# Mutational analysis of a nanobody designed against a Wzt C-terminal domain-containing protein

The target is a Wzt C-terminal domain-containing protein from Chloroflexota.

Target sequence: MSFTLRPRIFSLLLCSHVEVDDLTGGWRLAPLSHVAARSLPLPLNVVLCANIMAPPEELEISFRIFHADQPEGVPLNAPIRLRPEAGKNVDFMARLALTLTSTGLYLVEARLSDFDTAFTPLRVSLLAESAQ

Starting nanobody, numbered sequentially along the chain: QVQLQESGGGLVQAGGSLRLSCAASGRSIRAYNMGWFRQAPGKEREFVAAINFNGGIKYDADSVKGRFAISRDNAKNTVYLQMNSLKPEDTAVYYCAAGLGPLNPSVPGEYDYWGQGTQVTVSS

Modelled complex:
């Protein structure tokens, strides 16, 4: 392993929600990797959590969603410019609104400027009626 | 509930500096993302700067980049905006805001609590 001081995404989680502890300032994450829908399209609000390692320089973070069988993704937000603070954990969290139109495997991509890209999966299935 | 009170505004000559403070009460801000916004007469509220809950990430608008610096002191339950190289275009009422949970720092509607504002006037 080499920490060459290049900005990178150390972890990327898609969560159904996060819980905040006012006393500690801590966050408890509820990871989400699969959703079973009654019908499509499925609107779904999620939280994307990224832990970033970077020097204190201007960076952009942006998110896209891909269906694994499709060549192009859909932007989920306008790029957000940010500056990591030296000596502190760089925990980026964003609320994202998804509209899932197909079953199968989706990948949510986080892009950190031109330095790094990470993916986290979300599988979508349909519930079987009455078999149910 | 969180109550926010801005202070430190006033009249300053172009090229000068001011430090705004935002004192929070009612609850610790250590879990809150904190932001500064400003509004000039006849204009919409504009994002200025934000700092995430643990101070690990700072954000600023292009219009203030390199001139303004946000910081927080959780022990004092206070957020600061250091404003340097002030321009007449920086004239506005400056508002402090606090938001619990994940949010887009530049979107005013995602913050839960707001201060009453402090006037900053930059003369040429």
């Amino acid at each position: 392993m080499s920490f060459t001081l290049r900005p990178r995404i150390f972890s990327l989680l898609l969560c159904s929600h996060v819980e905040v502890d006012d006393l500690t300032g801590g966050w408890r994450l509820a990871p989400l990797s699969h959703v079973a829908a009654r019908s499509l399209p499925l609107p779904l609000n999620v939280v994307l959590c990224a832990n970033i390692m970077a020097p204190p320089e201007e960076l952009e973070i942006s998110f896209r969603i891909f269906h694994a069988d499709q060549p192009e993704g859909v932007p989920l937000n306008a790029p957000i410019r940010l500056r990591p603070e030296a000596g502190k954990n760089v925990d980026f969290m964003a609320r994202l609104a998804l509209t899932l139109t197909s079953t199968g495997l989706y990948l949510v991509e986080a892009r950190l400027s031109d330095f790094d890209t990470a993916f986290t999966p979300l599988r979508v299935s349909l519930l079987a009626e009455s078999a149910q | 509930q969180v109550q926010l009170q801005e202070s430190g505004g006033g009249l300053v000559q172009a090229g000068g500096s001011l430090r705004l403070s935002c004192a929070a009460s009612g609850r610790s801000i250590r879990a809150y993302n904190m932001g500064w916004f400003r509004q000039a007469p006849g204009k919409e509220r504009e994002f200025v700067a934000a700092i995430n809950f643990n101070g690990g990430i700072k954000y600023d608008a292009d219009s203030v980049k390199g001139r303004f610096a946000i910081s927080r002191d959780n022990a004092k339950n206070t957020v600061y905006l250091q404003m340097n190289s002030l321009k007449p275009e920086d004239t506005a009422v400056y508002y402090c805001a606090a938001g619990l949970g994940p949010l887009n720092p530049s979107v005013p509607g995602e913050y839960d609590y707001w201060g009453q504002g402090t006037q900053v006037t930059v003369s040429s």

All structures and effects on binding described here are computed predictions, not laboratory measurements.

## p.Tyr59Glu

Predicted binding strength for the p.Tyr59Glu variant is far lower than for the starting design, which remains the running best. In the binder's CDR2, Tyr59 rests against target Ile80, Leu82 and Phe92. With glutamate, no reliable binding mode emerges, probably because a charged group suits this hydrophobic patch poorly.

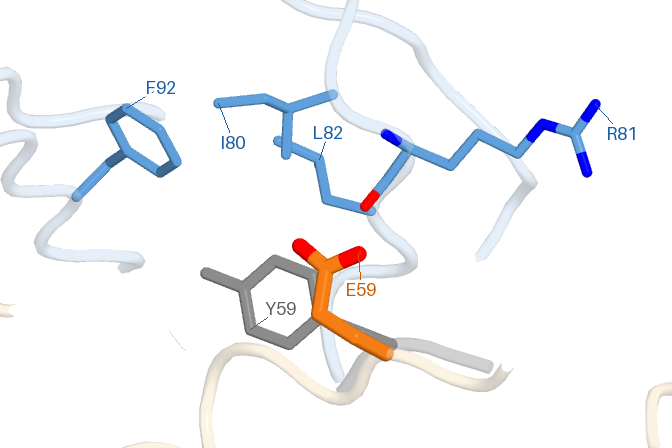
p.Tyr59Glu beside target Ile80, Leu82 and Phe92, with the old side chain gray, the new one orange and target residues blue. These views use one predicted model apiece and draw its polar contacts as dashes; some don't hold up in repeat predictions, and the text doesn't count them.

## p.Asn54Arg and p.Tyr59Met

The computed effect of p.Asn54Arg with p.Tyr59Met on binding is strongly detrimental. CDR2 gives up both the asparagine that hydrogen-bonds to the target's Asn89 backbone and the ring at position 59, and the binder's placement becomes uncertain. Methionine may be a poor substitute despite being hydrophobic, but the two mutations are not separated here.

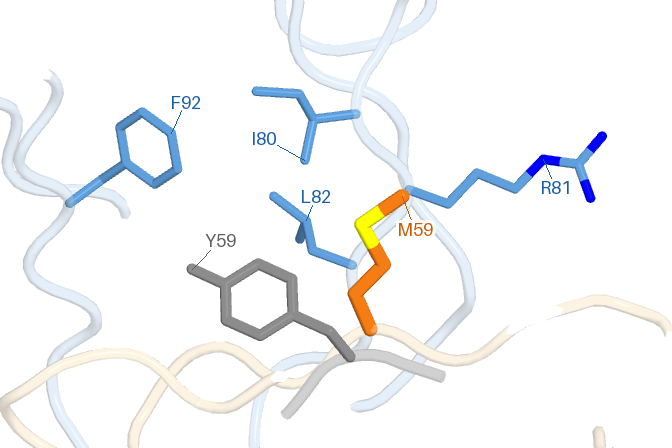
p.Tyr59Met beside target Ile80, Leu82 and Phe92.

## p.Pro102Gly

The p.Pro102Gly mutation is expected to weaken the complex. In CDR3, Pro102 nestles among target Val18, Trp27, Val47, Met93 and Ala94 and makes a backbone hydrogen bond to Arg95. Glycine only grazes target Ala94 and Arg95, and binder Glu110 loses its salt bridge to Arg95. New contacts from binder Phe53 and Leu103 apparently fail to compensate.

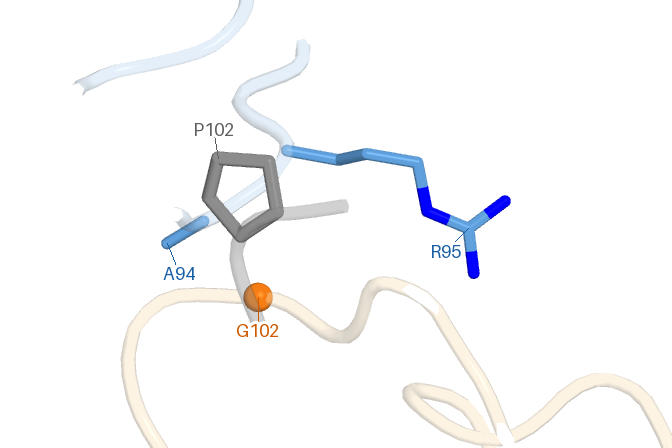
p.Pro102Gly near target Ala94 and Arg95, with the old binder laid onto the new pose.

## p.Gly55Val

The p.Gly55Val variant is predicted to be a severely impaired binder. Gly55 in CDR2 only brushes target Glu85 and Lys88, so lost contacts do not explain why the variant lacks a dependable pose. The loop may need a backbone shape that glycine adopts more readily.

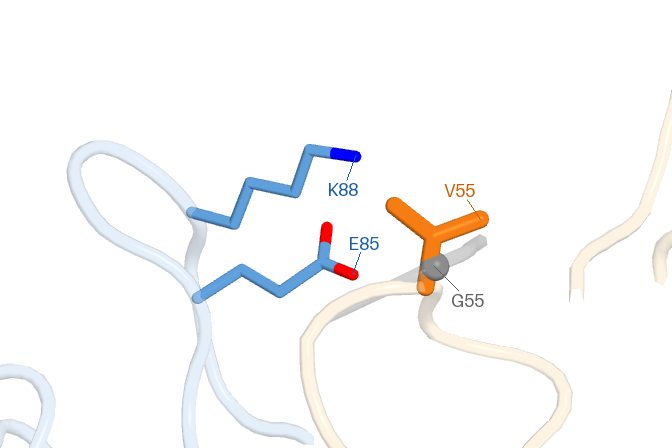
p.Gly55Val near target Glu85 and Lys88.

## p.Phe53Ile

Relative to the running best, p.Phe53Ile greatly weakens the modelled association. Phe53 in CDR2 lies against target Trp27, whereas the isoleucine variant cannot be placed with confidence. Both side chains are hydrophobic, which suggests that the ring's shape or reach matters.

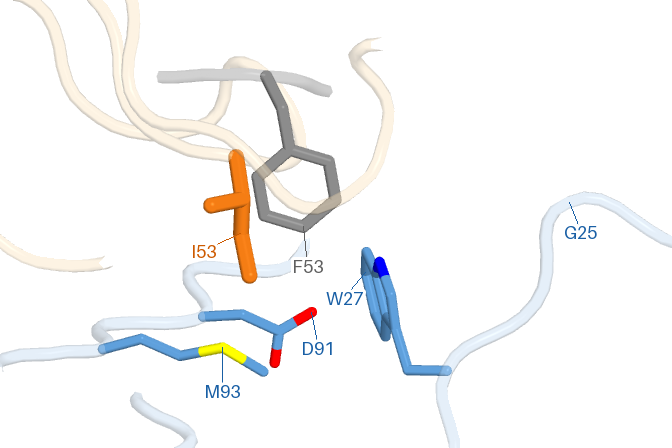
p.Phe53Ile beside target Trp27, Asp91 and Met93.

## p.Asn54Arg and p.Lys58Arg

Predicted binding with p.Asn54Arg and p.Lys58Arg is roughly level with the running best, and neither is kept. Binder Arg54 trades the hydrogen bond to target Asn89 for contact with Trp27 and a salt bridge to Asp91. Binder Arg58 retains backbone pairing with target Arg83, but loses lysine's salt bridge to Glu85 and brings a like charge near Arg83. Gain and loss may cancel, and the tolerance of Arg54 here points to Met59 as the likelier cause of the earlier decline.

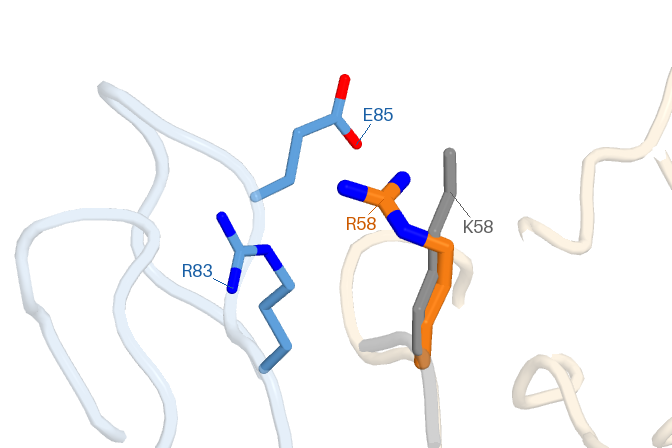
p.Lys58Arg beside target Arg83 and Glu85.

## p.Arg30Ser

The predicted effect of p.Arg30Ser on binding is about neutral, and the running best stands. In CDR1, Arg30 hydrogen-bonds to the target's Leu23 backbone, while serine scarcely reaches target Gly25. That bond appears dispensable.

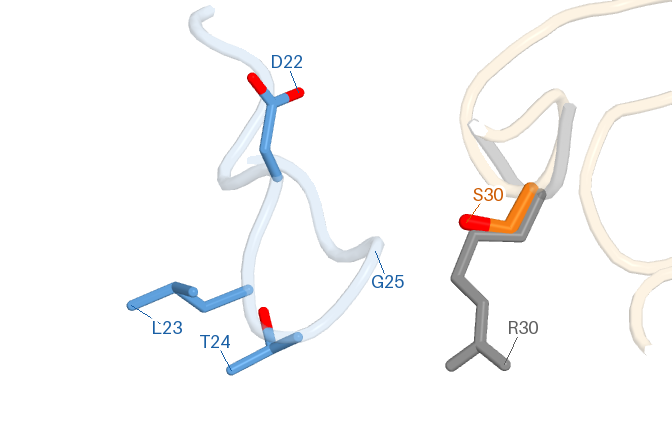
p.Arg30Ser near target Asp22, Leu23 and Gly25.

## p.Tyr59Ile and p.Leu103Phe

Together, p.Tyr59Ile and p.Leu103Phe are expected to weaken the complex. One removes the ring facing target Ile80, Leu82 and Phe92; the other enlarges a CDR3 residue in marginal contact with target Met93 and Arg95. The pose is unreliable, and the smaller decline than in earlier Tyr59 variants could reflect either mutation.

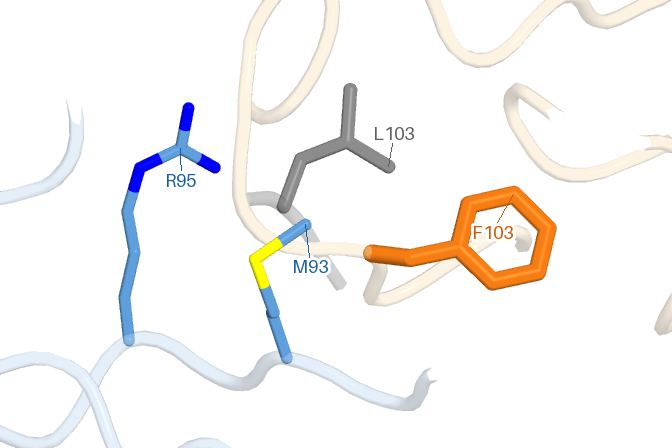
p.Leu103Phe near target Met93 and Arg95.

## p.Gly55Ser and p.Pro102Lys

The variant carrying p.Gly55Ser and p.Pro102Lys is modelled as a much poorer binder. No convincing complex forms. Lysine would bring a charge to the largely nonpolar site around target Val18 and Trp27, while serine may disturb the CDR2 loop.

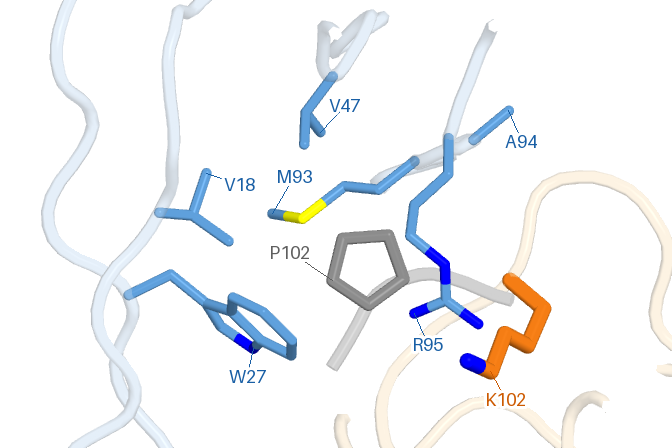
p.Pro102Lys near target Val18, Trp27 and Met93, with the variant laid onto the earlier design's pose.

## p.Tyr32His and p.Gly55Ile

Compared with the running best, p.Tyr32His with p.Gly55Ile sharply weakens the predicted association. The binding mode is unresolved. Tyr32 in CDR1 has no consistent target contact to lose, and isoleucine is β-branched like the valine already tried, so position 55 is the likelier cause.

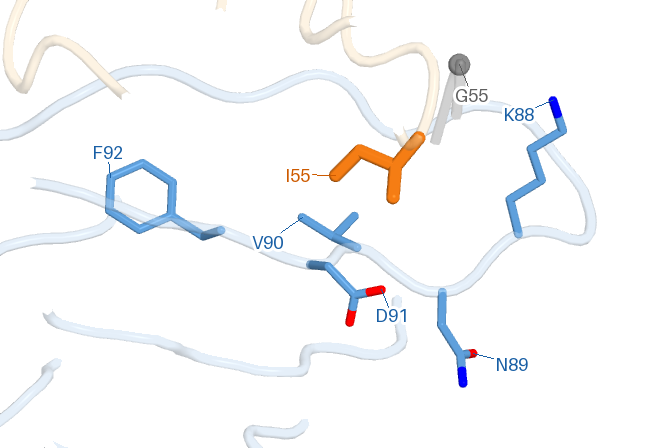
p.Gly55Ile near target Lys88 to Phe92.

## p.Gly55Lys and p.Tyr59Gln

Computed binding strength with p.Gly55Lys and p.Tyr59Gln is far below that of the running best. Again the binder finds no settled position. Losing glycine's flexibility could account for this, as could offering a polar amide to target Ile80, Leu82 and Phe92.

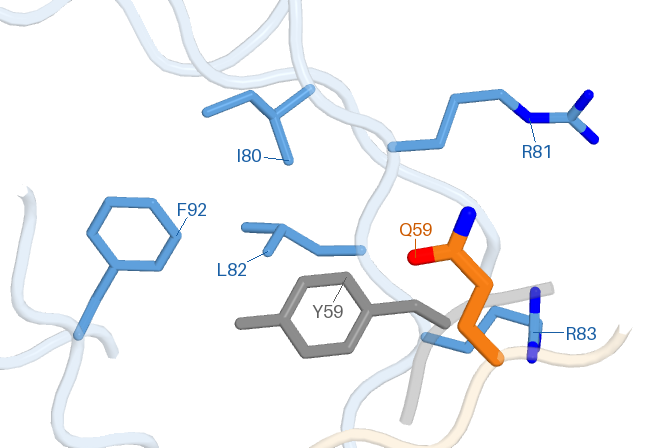
p.Tyr59Gln beside target Ile80, Leu82 and Phe92.

## p.Gly101Phe and p.Glu110Asp

The predicted effect of p.Gly101Phe with p.Glu110Asp on binding is favorable, and this variant becomes the running best. In CDR3, Gly101 only skims target Val20, Trp27 and Arg95, whereas Phe101 presses against Val18, Trp27, Met93 and Ala94 and pairs backbone to backbone with Arg95. The binder's shorter Asp110 gives up the salt bridge to Arg95.

Elsewhere, binder Ala31, Phe53 and Asn54 gain contacts with target Trp27, Met93 and Asp91, respectively, while binder Arg27 loses its salt bridge to target Asp22. Burial of the new ring plausibly drives the improvement, although neither mutation is tested alone.

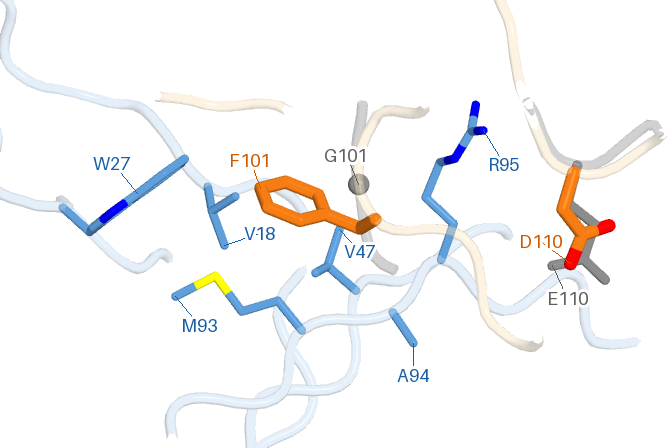
p.Gly101Phe and p.Glu110Asp with target Val18, Trp27, Met93 and Arg95, the old binder laid onto the new pose.

## p.Tyr59Arg and p.Leu100Ile

Combining p.Tyr59Arg and p.Leu100Ile is expected to weaken the complex greatly. In the running best, Tyr59 leans on target Ile80 and Leu82, and Leu100 in CDR3 makes a backbone hydrogen bond to target Arg95. The variant has no trustworthy pose; arginine's charge and isoleucine's branching close to the backbone could each contribute.

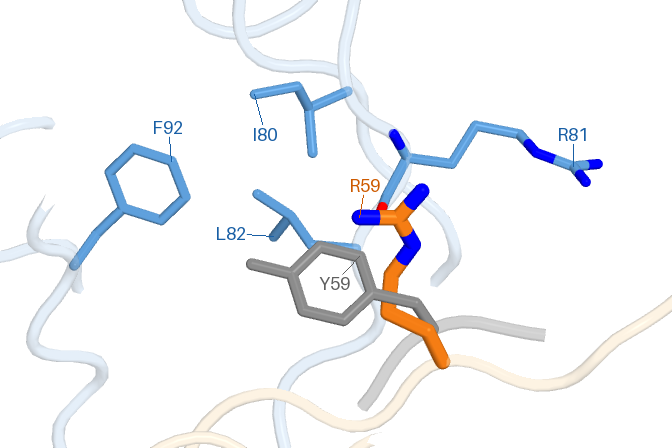
p.Tyr59Arg beside target Ile80, Arg81 and Leu82.

## p.Tyr59Glu and p.Asp112Glu

The variant with p.Tyr59Glu and p.Asp112Glu is predicted to be a much weaker binder. Binder Glu59 contacts target Arg81 and hydrogen-bonds to the Leu82 backbone, but abandons tyrosine's hydrophobic contacts and approaches the like charge of target Glu58. In CDR3, Glu112 preserves aspartate's salt bridge to target Arg95, so position 59 is probably responsible.

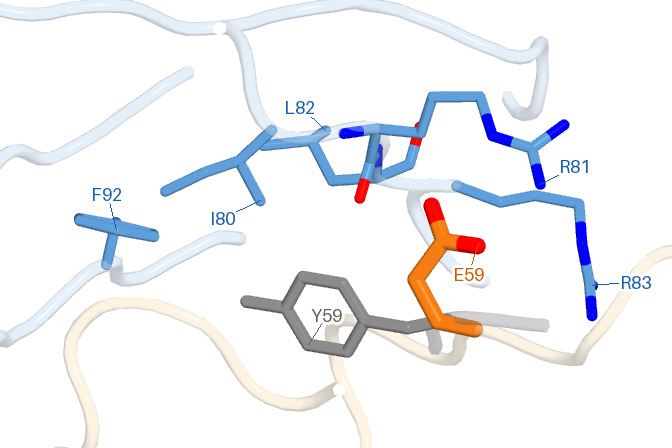
p.Tyr59Glu beside target Ile80, Arg81 and Leu82.

## p.Ile57Val and p.Leu103Lys

Relative to the running best, p.Ile57Val with p.Leu103Lys greatly weakens the computed association. Binder Ile57 fits against target Leu82, Val90 and Phe92, and binder Leu103 now sits among target Phe63, Asn77, Ala94 and Leu96. Shortening one and charging the other plausibly undermines two mostly hydrophobic contacts, though the resulting pose is too uncertain to confirm this.

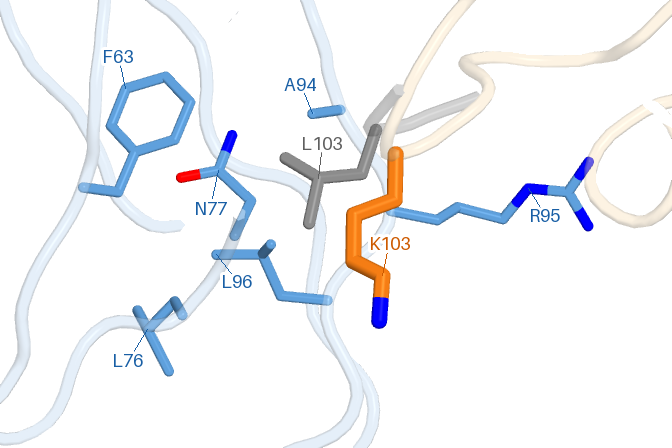
p.Leu103Lys near target Phe63, Asn77, Ala94 and Leu96.

## p.Gly56Phe and p.Leu103Lys

Modelled binding with p.Gly56Phe and p.Leu103Lys is far weaker than for the running best. No reliable arrangement emerges. Gly56 in CDR2 pairs with the backbone of target Glu85, an approach that a bulky ring could obstruct. The recurrence of binder Lys103 casts suspicion on its charge without isolating it.

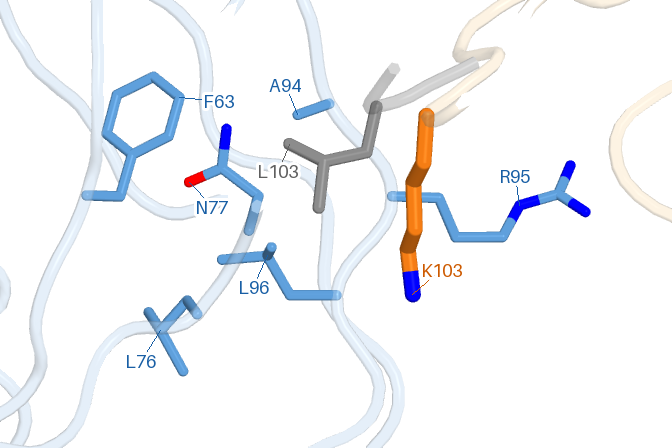
p.Leu103Lys near target Phe63, Leu76 and Leu96.

## p.Arg30Asn and p.Asn52Asp

The expected effect of p.Arg30Asn with p.Asn52Asp on binding is strongly detrimental. Binder Arg30 now forms a salt bridge with target Asp22, whereas Asn30 makes no lasting contact. In CDR2, Asp52 loses asparagine's hydrogen bond to the target's Asp91 backbone, and binder Asn54 also releases Asp91. Repulsion between the aspartates is plausible, though the lost salt bridge may also matter.

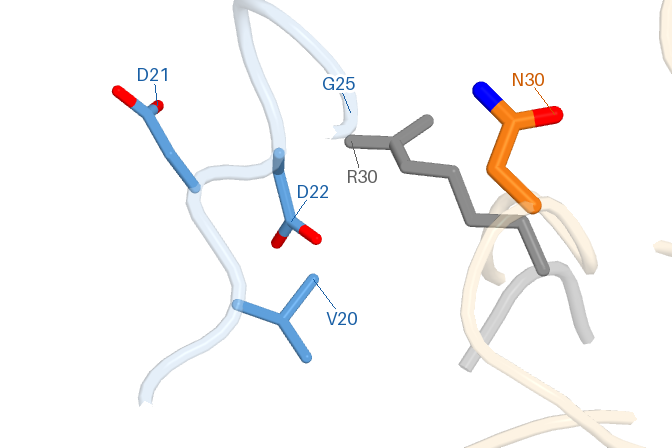
p.Arg30Asn near target Asp21, Asp22 and Gly25.

## p.Asn33Asp

The p.Asn33Asp mutation is expected to strengthen the complex, and it is carried forward. Neither residue at this CDR1 position contacts the target consistently, so contacts do not explain the gain.

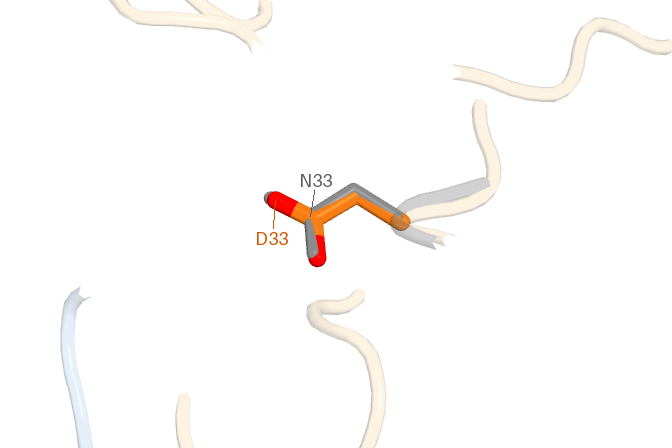
p.Asn33Asp, with no target residue close enough to be drawn.

## p.Asn33Asp, p.Gly101Phe and p.Glu110Asp together

The best design overall carries these three mutations. It is predicted to bind far better than the start, with moderate confidence in its interface.

Final sequence: QVQLQESGGGLVQAGGSLRLSCAASGRSIRAYDMGWFRQAPGKEREFVAAINFNGGIKYDADSVKGRFAISRDNAKNTVYLQMNSLKPEDTAVYYCAAGLFPLNPSVPGDYDYWGQGTQVTVSS

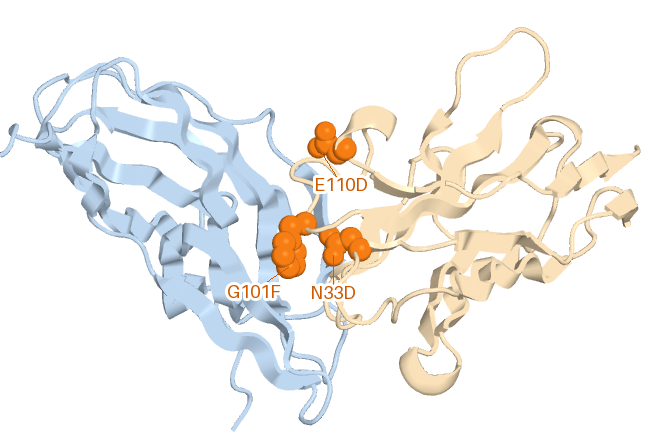
The whole final complex, with the target pale blue, the binder pale orange and the side chains from p.Asn33Asp, p.Gly101Phe and p.Glu110Asp as orange spheres.

## What the target wants from a binder

The predictions favor an interface carried by CDR2 and CDR3, combining hydrophobic packing with backbone pairing to target Arg83, Glu85 and Arg95. In CDR2, they favor an aromatic ring at 53 against target Trp27, isoleucine at 57 against target Leu82, Val90 and Phe92, and tyrosine at 59 against target Ile80 and Leu82. Glycine is preferred at 55 and, on evidence from paired mutations only, so are Gly56 and a neutral Asn52; support for Ile57 is similarly indirect.

In CDR3, they favor filling the hydrophobic site around target Val18, Trp27, Val47 and Met93, as binder Pro102 does initially and Phe101 does finally, with a nonpolar Leu103 beside target Phe63 and Leu96. Binder Asp60, Asp62 and Asp112 complement target Arg83, Arg81 and Arg95, and binder Asp33 helps for reasons that remain unclear.

The predictions disfavor replacing the binder's Phe53, Gly55 or Tyr59, emptying the site that CDR3 fills and, less certainly, placing charges against the hydrophobic patches or an acidic residue beside target Asp91.